# Reading a minibinder interface on ribonuclease VapC

A single tryptophan sat at this site on the bacterial ribonuclease VapC, among helices bearing greasy, polar and charged side chains. Facing it was a minibinder of 75 residues. Every structure and binding effect described here was computed, and none was measured.

Target sequence: MNEVEKSLLDTDILSEIIKRVNPRIIVKANSYLNQFDKYTISAITVMEIVEGWQKRKQEKRLQQFLTILASQEILSFDLTEAILAGKIYADLETTGKRIGYPDCMIAAIAIRHNLTLVTGNLSHYQRIQDLNYSLRLDNWRL

Starting binder: VDLENLPLSFSRAVRVHALLFVRYRAAVASGKASAEELADLKERKIKYSKKAWAALASDDDDDEEDEEEERRLRR

The predicted pose of the binder on its target:
Amino acid sequence: MNEVEKSLLDTDILSEIIKRVNPRIIVKANSYLNQFDKYTISAITVMEIVEGWQKRKQEKRLQQFLTILASQEILSFDLTEAILAGKIYADLETTGKRIGYPDCMIAAIAIRHNLTLVTGNLSHYQRIQDLNYSLRLDNWRL
Amino acid sequence: VDLENLPLSFSRAVRVHALLFVRYRAAVASGKASAEELADLKERKIKYSKKAWAALASDDDDDEEDEEEERRLRR
Repeated sequence: MNEVEKSLLDTDILSEIIKRVNPRIIVKANSYLNQFDKYTISAITVMEIVEGWQKRKQEKRLQQFLTILASQEILSFDLTEAILAGKIYADLETTGKRIGYPDCMIAAIAIRHNLTLVTGNLSHYQRIQDLNYSLRLDNWRL
Repeated sequence: VDLENLPLSFSRAVRVHALLFVRYRAAVASGKASAEELADLKERKIKYSKKAWAALASDDDDDEEDEEEERRLRR
């Protein structure tokens, strides 16, 4: 019904939440917060958001983001995730379906924590599902 | 991070959320709060979580990103 799965937000989805680009995403995001109170994001997504604002010298935006992160769930990329990400990357490369390292790392975090990965880039992550990794996907843009 | 240097609506939402979180945890730990009191605190806590994210989005300083996009489009 209106229940959402506990989810890991990919960088593109979080970026759209921050910029409020897509009203459908905002509705889904508010519904998610009604249930879970906080977002779950990976340290990889933190790195990508910080990179974007650092490049543009958006210091106030960066400080606001760092402040709000204190009340969010931030998932690290540790040894277990690194092993899994390396396997995923190699399997994709050897089948000609390569995706970037950050996507493999984010997928590994979602799989390890048994979280649904919310992303607008379904085609990339579906390649991981096709290899029979236990990755669940959702897209809040739809 | 120093909340005094950030927009007031954002810093207020963050502070109020933190205060409600502490109150909610204390009420749960006491074992004496009614179900109605716990639900009220939880709802208010979530409200300010949403307000903090919304305040982040509505920064008046967003003009810098619009200016950069306009320059790109003019090329």

The binder initially met the target through its N-terminal loop, one residue of helix 1 and a stretch of helix 2. All mutations were in the binder. Each mutant was built on the best design so far, the incumbent, and its mutations were kept only if it came out ahead in the prediction. Both chains had a W53, so the target's is always identified as such.

## 1. L6->H/W53->Q

The binder's L6 rested against the target's Q63, while W53 spanned the target's L14, I18, Y39, I68 and Q72. The predicted effect was strongly negative. No reliable bound arrangement emerged. Losing a broad ring from a mostly hydrophobic patch was a plausible cause, although the histidine may have contributed.

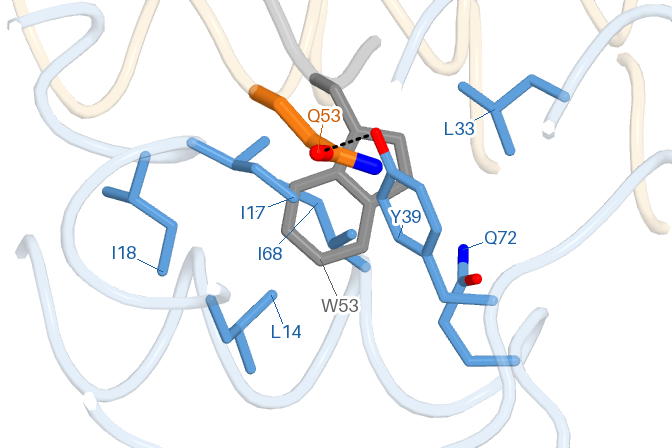
W53->Q near the target's L14, I18, Y39 and I68, with the old side chain gray, the new one orange and target residues blue. Throughout, dashed lines are the polar contacts of just the one model drawn; the discussion ignores those that don't recur across predictions.

## 2. P7->T/L56->Y

P7 lay against the target's K60 and Q64. L56 touched the target's I18 and Q64, and its backbone hydrogen-bonded to R61. This mutant came out behind in the prediction. Its placement was too uncertain for contacts to explain why.

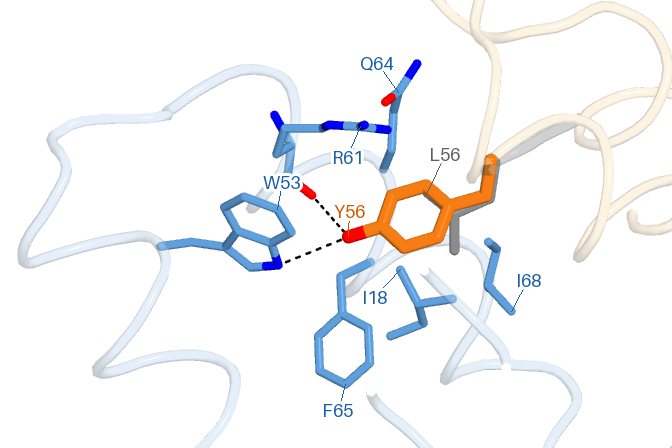
L56->Y among the target's I18, W53, R61 and F65.

## 3. V1->L/D61->F

V1 grazed the target's Q63, L66 and T67, and the binder's D61 had no consistent partner. Predicted binding was essentially unchanged. L1 settled against the target's L66 and T67, while F61 found no lasting contact. Extra hydrophobic surface at these loop positions apparently offered little.

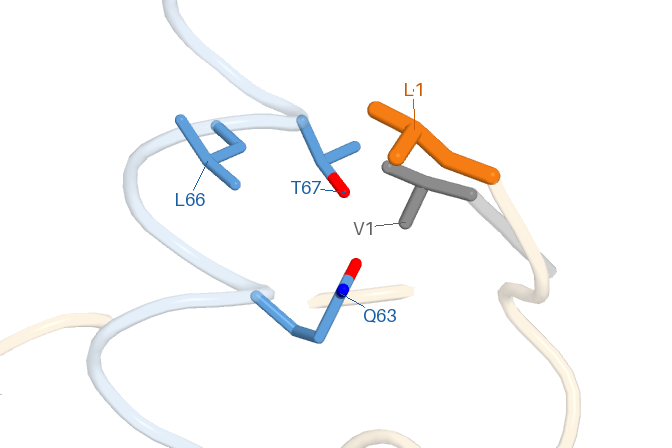
V1->L beside the target's Q63, L66 and T67.

## 4. P7->Y/L56->Y

Again the mutations replaced the proline by the target's K60 and Q64 and the leucine by its I18, Q64 and R61. The pair was expected to reduce affinity. Y7 only brushed the target's T67, but Y56 reached the target's I18, W53, R61, Q64, F65 and I68, hydrogen-bonding to that tryptophan and to R61. Those many contacts did not explain the loss, which could have come from either the tyrosine's fit or the missing proline.

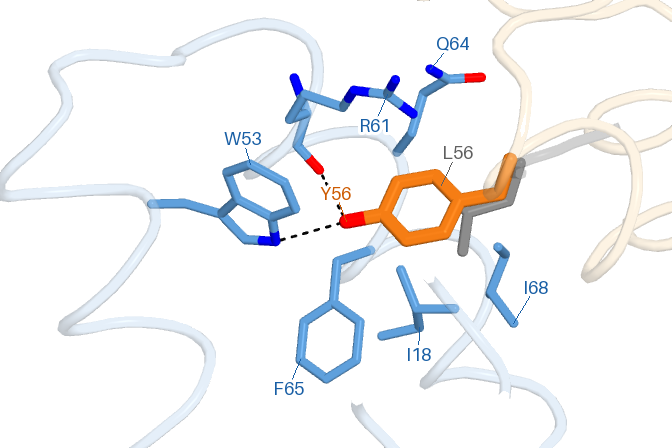
L56->Y with the target's I18, W53, R61, Q64, F65 and I68.

## 5. S49->Q/A52->I

In helix 2, S49 hydrogen-bonded to the backbone of the target's D37, and A52 just reached the target's I68. Together the mutations were predicted to stabilize the complex, making this mutant the incumbent. Q49 kept the D37 bond, added bonds to the target's S71 and Q72, and leaned on L33. I52 sat against the target's I68. Glutamine's longer reach probably suited this polar rim, but the two contributions were not separated.

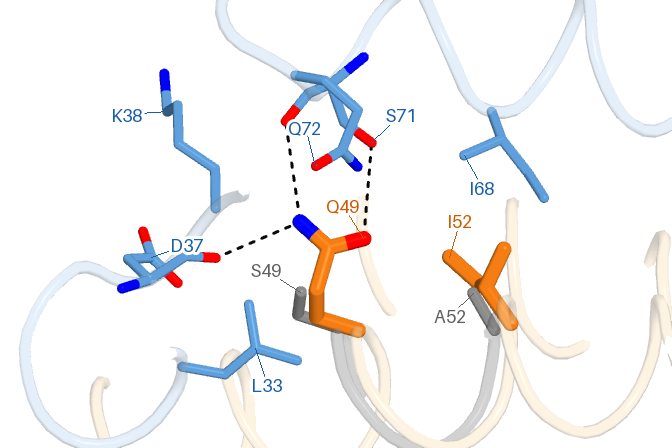
S49->Q/A52->I near the target's L33, D37, I68, S71 and Q72.

## 6. P7->L/F10->M

P7 adjoined the target's K60 and Q64, and F10 covered its Q64, T67 and I68. The mutant fell far behind in the prediction. L7 had no stable contact, M10 retained only the target's T67, and the binder's V14 lost that threonine. Replacing two rigid side chains with flexible ones may have loosened the loop.

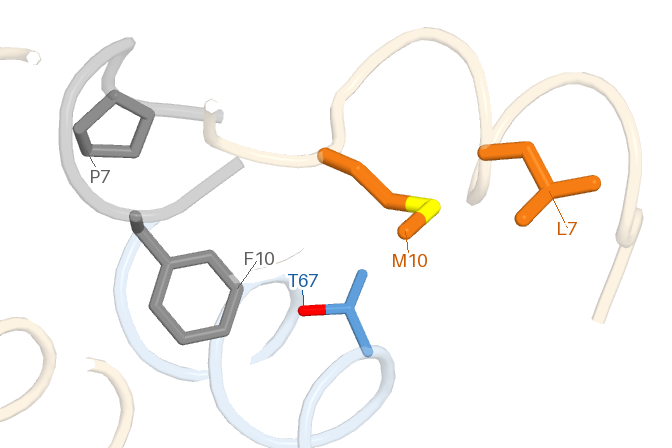
P7->L/F10->M by the target's T67, with the old binder overlaid on the new pose.

## 7. F10->V/S58->N

F10 lay across the target's Q64, T67 and I68, whereas S58 skimmed its R61. The predicted effect was neutral. V10 moved to the target's Q63, and N58 held no contact. The loop rearranged: P7 let go, but the binder's S9 and S11 hydrogen-bonded to the target's Q63 and Q64, respectively, perhaps compensating for the ring.

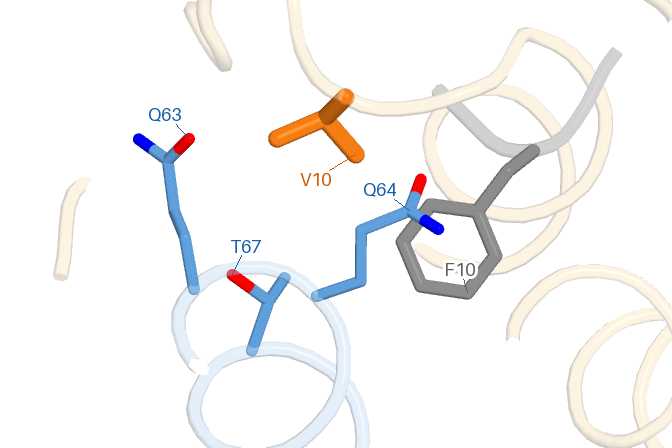
F10->V near the target's Q63, Q64 and T67, with the old binder overlaid on the new pose.

## 8. V1->T/F10->N

V1 had only glancing contact with the target's Q63, L66 and T67, while F10 rested on Q64, T67 and I68. These polar replacements were predicted to diminish binding. Neither engaged the target consistently, and P7 also detached. A small amide probably could not replace the ring's packing, and no new loop hydrogen bonds made up for it.

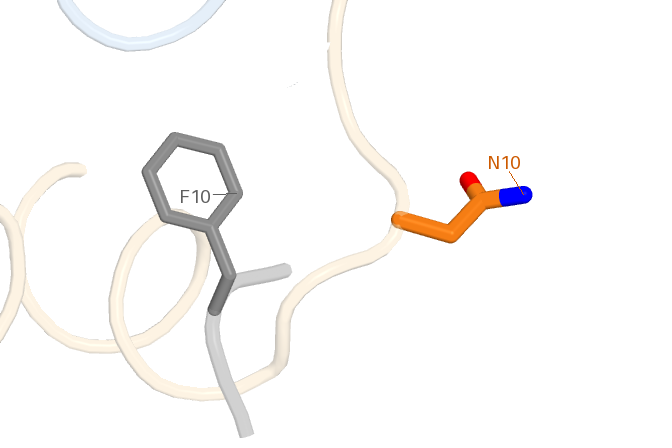
F10->N, with the old binder overlaid on the new pose and no target residue close enough to draw.

## 9. F10->V/A55->S

Alongside F10, with its hold on the target's Q64, T67 and I68, this mutant changed A55, which lightly touched Q64. It came out level in the prediction. V10 made only faint contact, and S55 hydrogen-bonded to the target's Q64. The S9 and S11 bonds of mutant 7 reappeared, suggesting that valine was tolerated because the loop could settle another way.

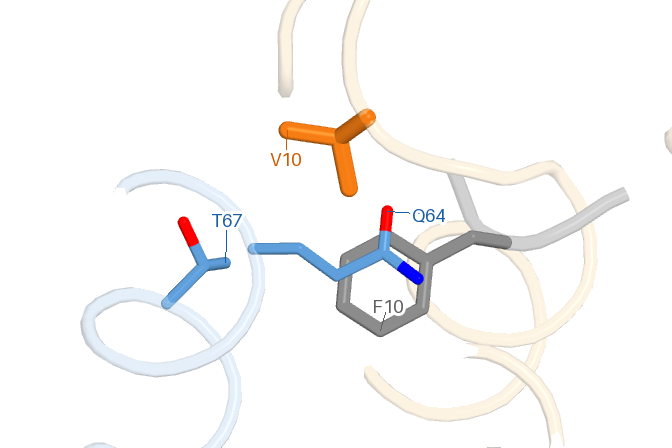
F10->V by the target's Q64 and T67, with the old binder overlaid on the new pose.

## 10. L6->K/F10->L

L6 now brushed the target's K60, Q63, Q64 and T67, and F10 still covered Q64, T67 and I68. The predicted effect was negative. K6 had no regular partner, and L10 kept the target's Q64 and I68 but lost T67. The new lysine may have been unwelcome near the target's K60, and leucine apparently did not prompt the compensation seen with valine.

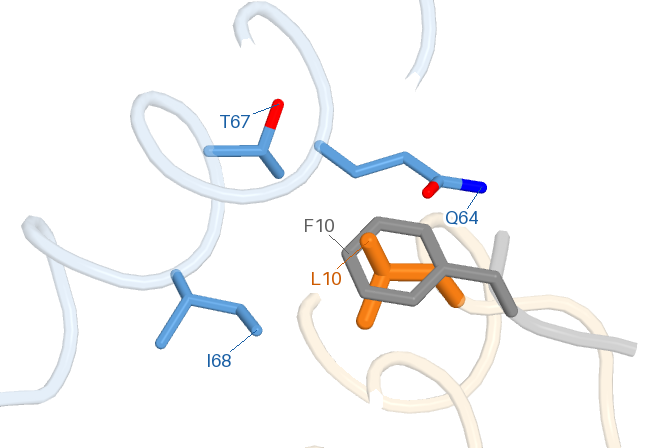
F10->L against the target's Q64, T67 and I68.

## 11. K50->E/A57->L

K50 ran along the target's N30 and L33 and hydrogen-bonded to N34, while A57 touched the target's R20. The changes were predicted to destabilize the complex. E50 formed a salt bridge with the target's R20, and L57 met I18 and K19. The bridge seemingly failed to repay the loss of lysine's contacts and of Q49's bonds to the target's S71.

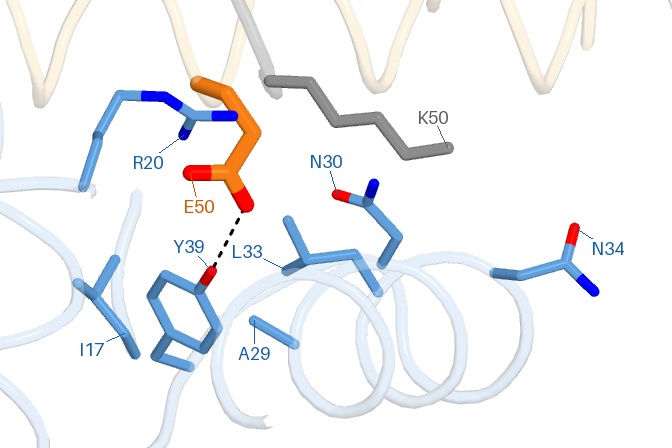
K50->E amid the target's R20, N30, L33 and N34.

## 12. L56->Q/D59->Y

L56 nestled among the target's I18, W53, Q64 and I68, and D59 formed salt bridges with its K60 and R61. Affinity was expected to fall. Q56 lost the target's I18 and W53, though it hydrogen-bonded to the F65 backbone. Y59 contacted the target's R61 and Q64 without the charge pairing. Either a polar group in a greasy recess or the missing acid could have been responsible.

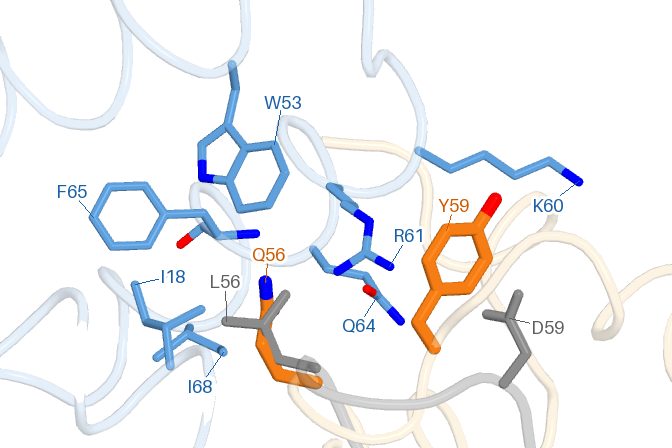
L56->Q/D59->Y among the target's I18, W53, K60, R61 and F65.

## 13. H17->F/I52->A

H17, in helix 1, scarcely reached the target's S71, and I52 sat on the target's I68. This combination was expected to enhance affinity and became the incumbent. F17 lay against the target's S71, A52 still touched I68, and F10 shifted toward the target's Q63. The less polar ring may have seated helix 1 better. Isoleucine was evidently dispensable here, hinting that Q49 had supplied the earlier gain.

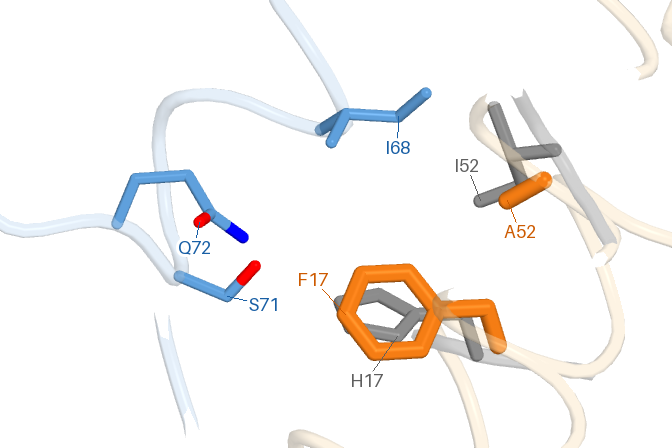
H17->F/I52->A near the target's I68, S71 and Q72, with the old binder overlaid on the new pose.

## 14. E4->L/A57->M

E4 had no persistent contact, and A57 now adjoined the target's I18 and K19. The prediction showed no appreciable change. L4 remained unengaged, while M57 added the target's W53 and R61. Position 57 appeared to have room for a longer side chain without rewarding it.

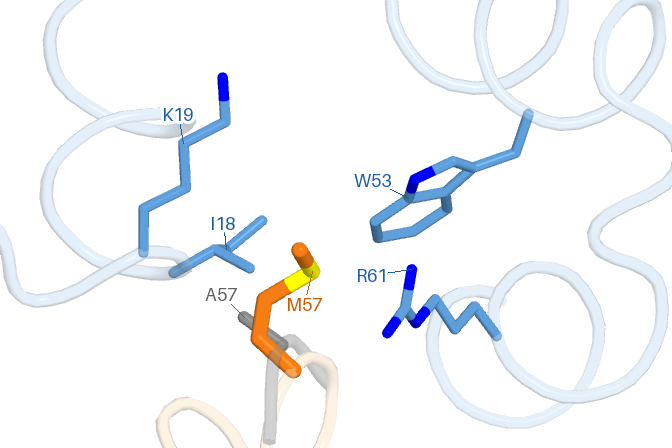
A57->M beside the target's I18, K19, W53 and R61.

## 15. F10->L/W53->F

F10 contacted the target's Q63 and Q64, and the binder's W53 spread over the target's L14, I18, Y39, F65, I68 and Q72. The mutant trailed the incumbent in the prediction. L10 preserved both of its contacts, but F53 lost the target's L14, I18 and F65. That pointed to phenylalanine being too small for the patch, though the leucine was not cleared.

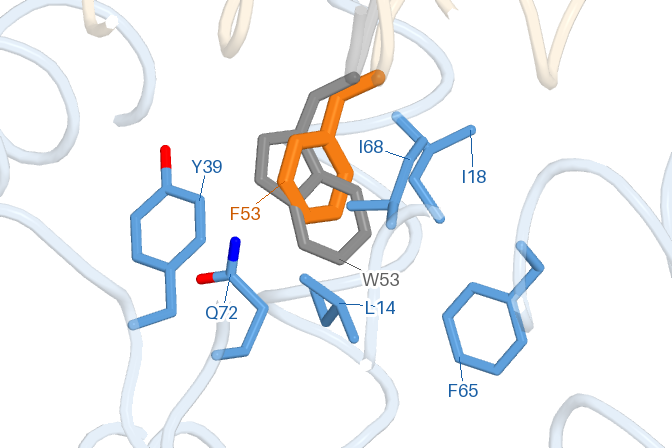
W53->F with the target's L14, I18, Y39, F65, I68 and Q72.

## 16. F21->Y/K42->Y

F21 rested on the target's A70 and S71, and K42 on its D37. The two tyrosines were predicted to diminish binding sharply. The binder shifted, leaving Y21 without a firm contact, while Y42 hydrogen-bonded to the target's backbone at L33, N34 and D37. A poorly accommodated hydroxyl at 21 or the new ring at 42 may have displaced the helices.

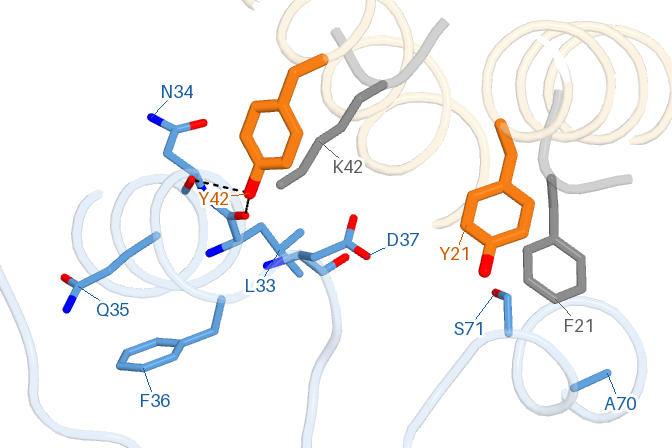
F21->Y/K42->Y near the target's L33, N34, D37, A70 and S71.

## 17. A13->K/R75->Q

Neither A13, in helix 1, nor the terminal R75 touched the target consistently. The predicted effect was positive, and this mutant took over as incumbent. K13 and Q75 also lacked regular target contacts, so the interface did not explain the gain.

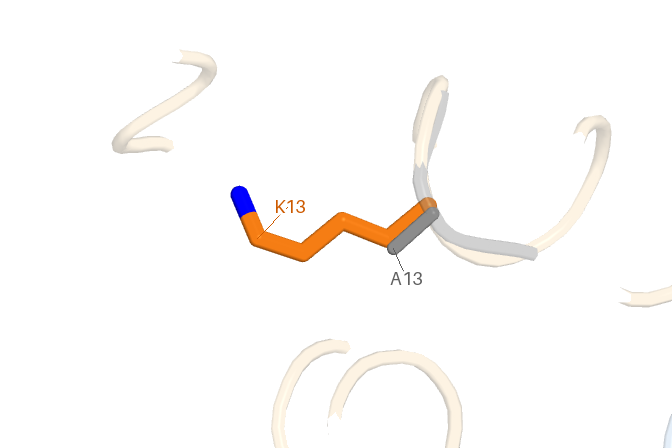
A13->K, with no target residue close enough to draw.

## 18. F10->A/I46->R

F10 lay along the target's K60, Q63 and Q64, and I46 against its L33. The pair was expected to reduce affinity greatly. A10 merely grazed the target's Q64, and R46 traded L33 for contact and a backbone hydrogen bond with N34. The binder's K50 also lost the target's L33. Removing hydrophobic packing at two separate places probably cost more than one bond could return.

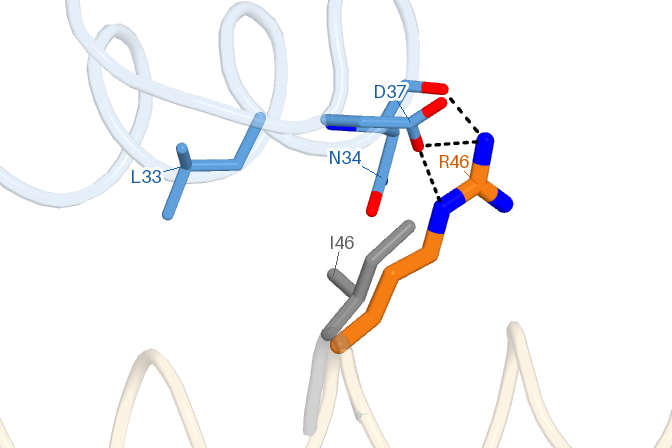
I46->R by the target's L33, N34 and D37.

## 19. W53->L/A57->E

The binder's W53 covered its patch of the target's L14, I18, Y39, F65, I68 and Q72, and A57 touched I18. This mutant came out behind in the prediction. L53 retained only the target's I68. E57 gained a salt bridge with the target's R61 and a hydrogen bond to the target's W53, but these seemingly could not offset the uncovered patch.

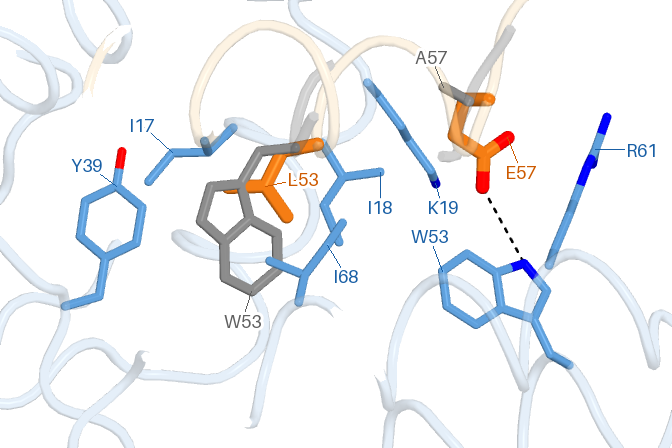
W53->L/A57->E among the target's I18, Y39, W53, R61 and I68.

## What the target wanted from a binder

The best design overall was mutant 17, which came out far ahead of the start in the prediction and had a confidently modelled interface. It carried A13->K/H17->F/S49->Q/R75->Q, with position 52 back at alanine.

Final binder: VDLENLPLSFSRKVRVFALLFVRYRAAVASGKASAEELADLKERKIKYQKKAWAALASDDDDDEEDEEEERRLRQ

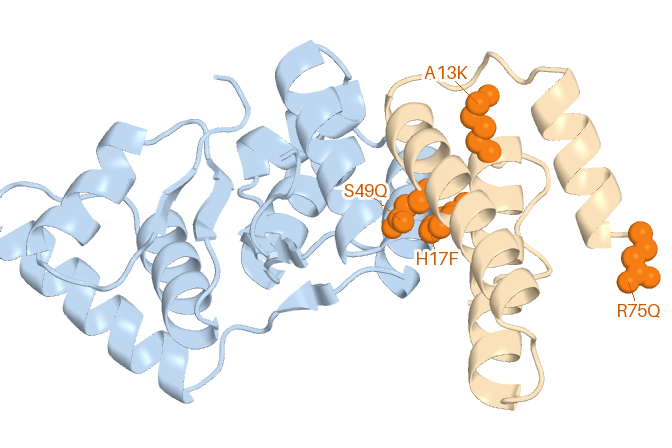
The final complex, with the target pale blue, the binder pale orange and side chains that differ from the start shown as orange spheres.

The predictions favored a hydrophobic core on helix 2: tryptophan at 53 over the target's L14, I18, Y39, F65 and I68, and leucine at 56 beside the target's W53. Every mutant replacing either fell behind, although each carried a second mutation. Alanine sufficed at 52 and 57.

At the rim, they favored glutamine at 49, bonding to the target's D37 backbone and Q72, and isoleucine at 46 against L33. The binder's lysines stayed at 42 and 45, by the target's D37, and at 50, by N34. Phenylalanines at 17 and 21 covered the target's surface around S71. In the loop, phenylalanine at 10 followed the target's K60, Q63 and Q64, and only mutants with valine there kept pace.

The predictions argued against shrinking the core, adding polarity at its hydrophobic positions, or giving up established packing for a new salt bridge or hydrogen bond. Additional contacts alone were a poor guide to predicted affinity.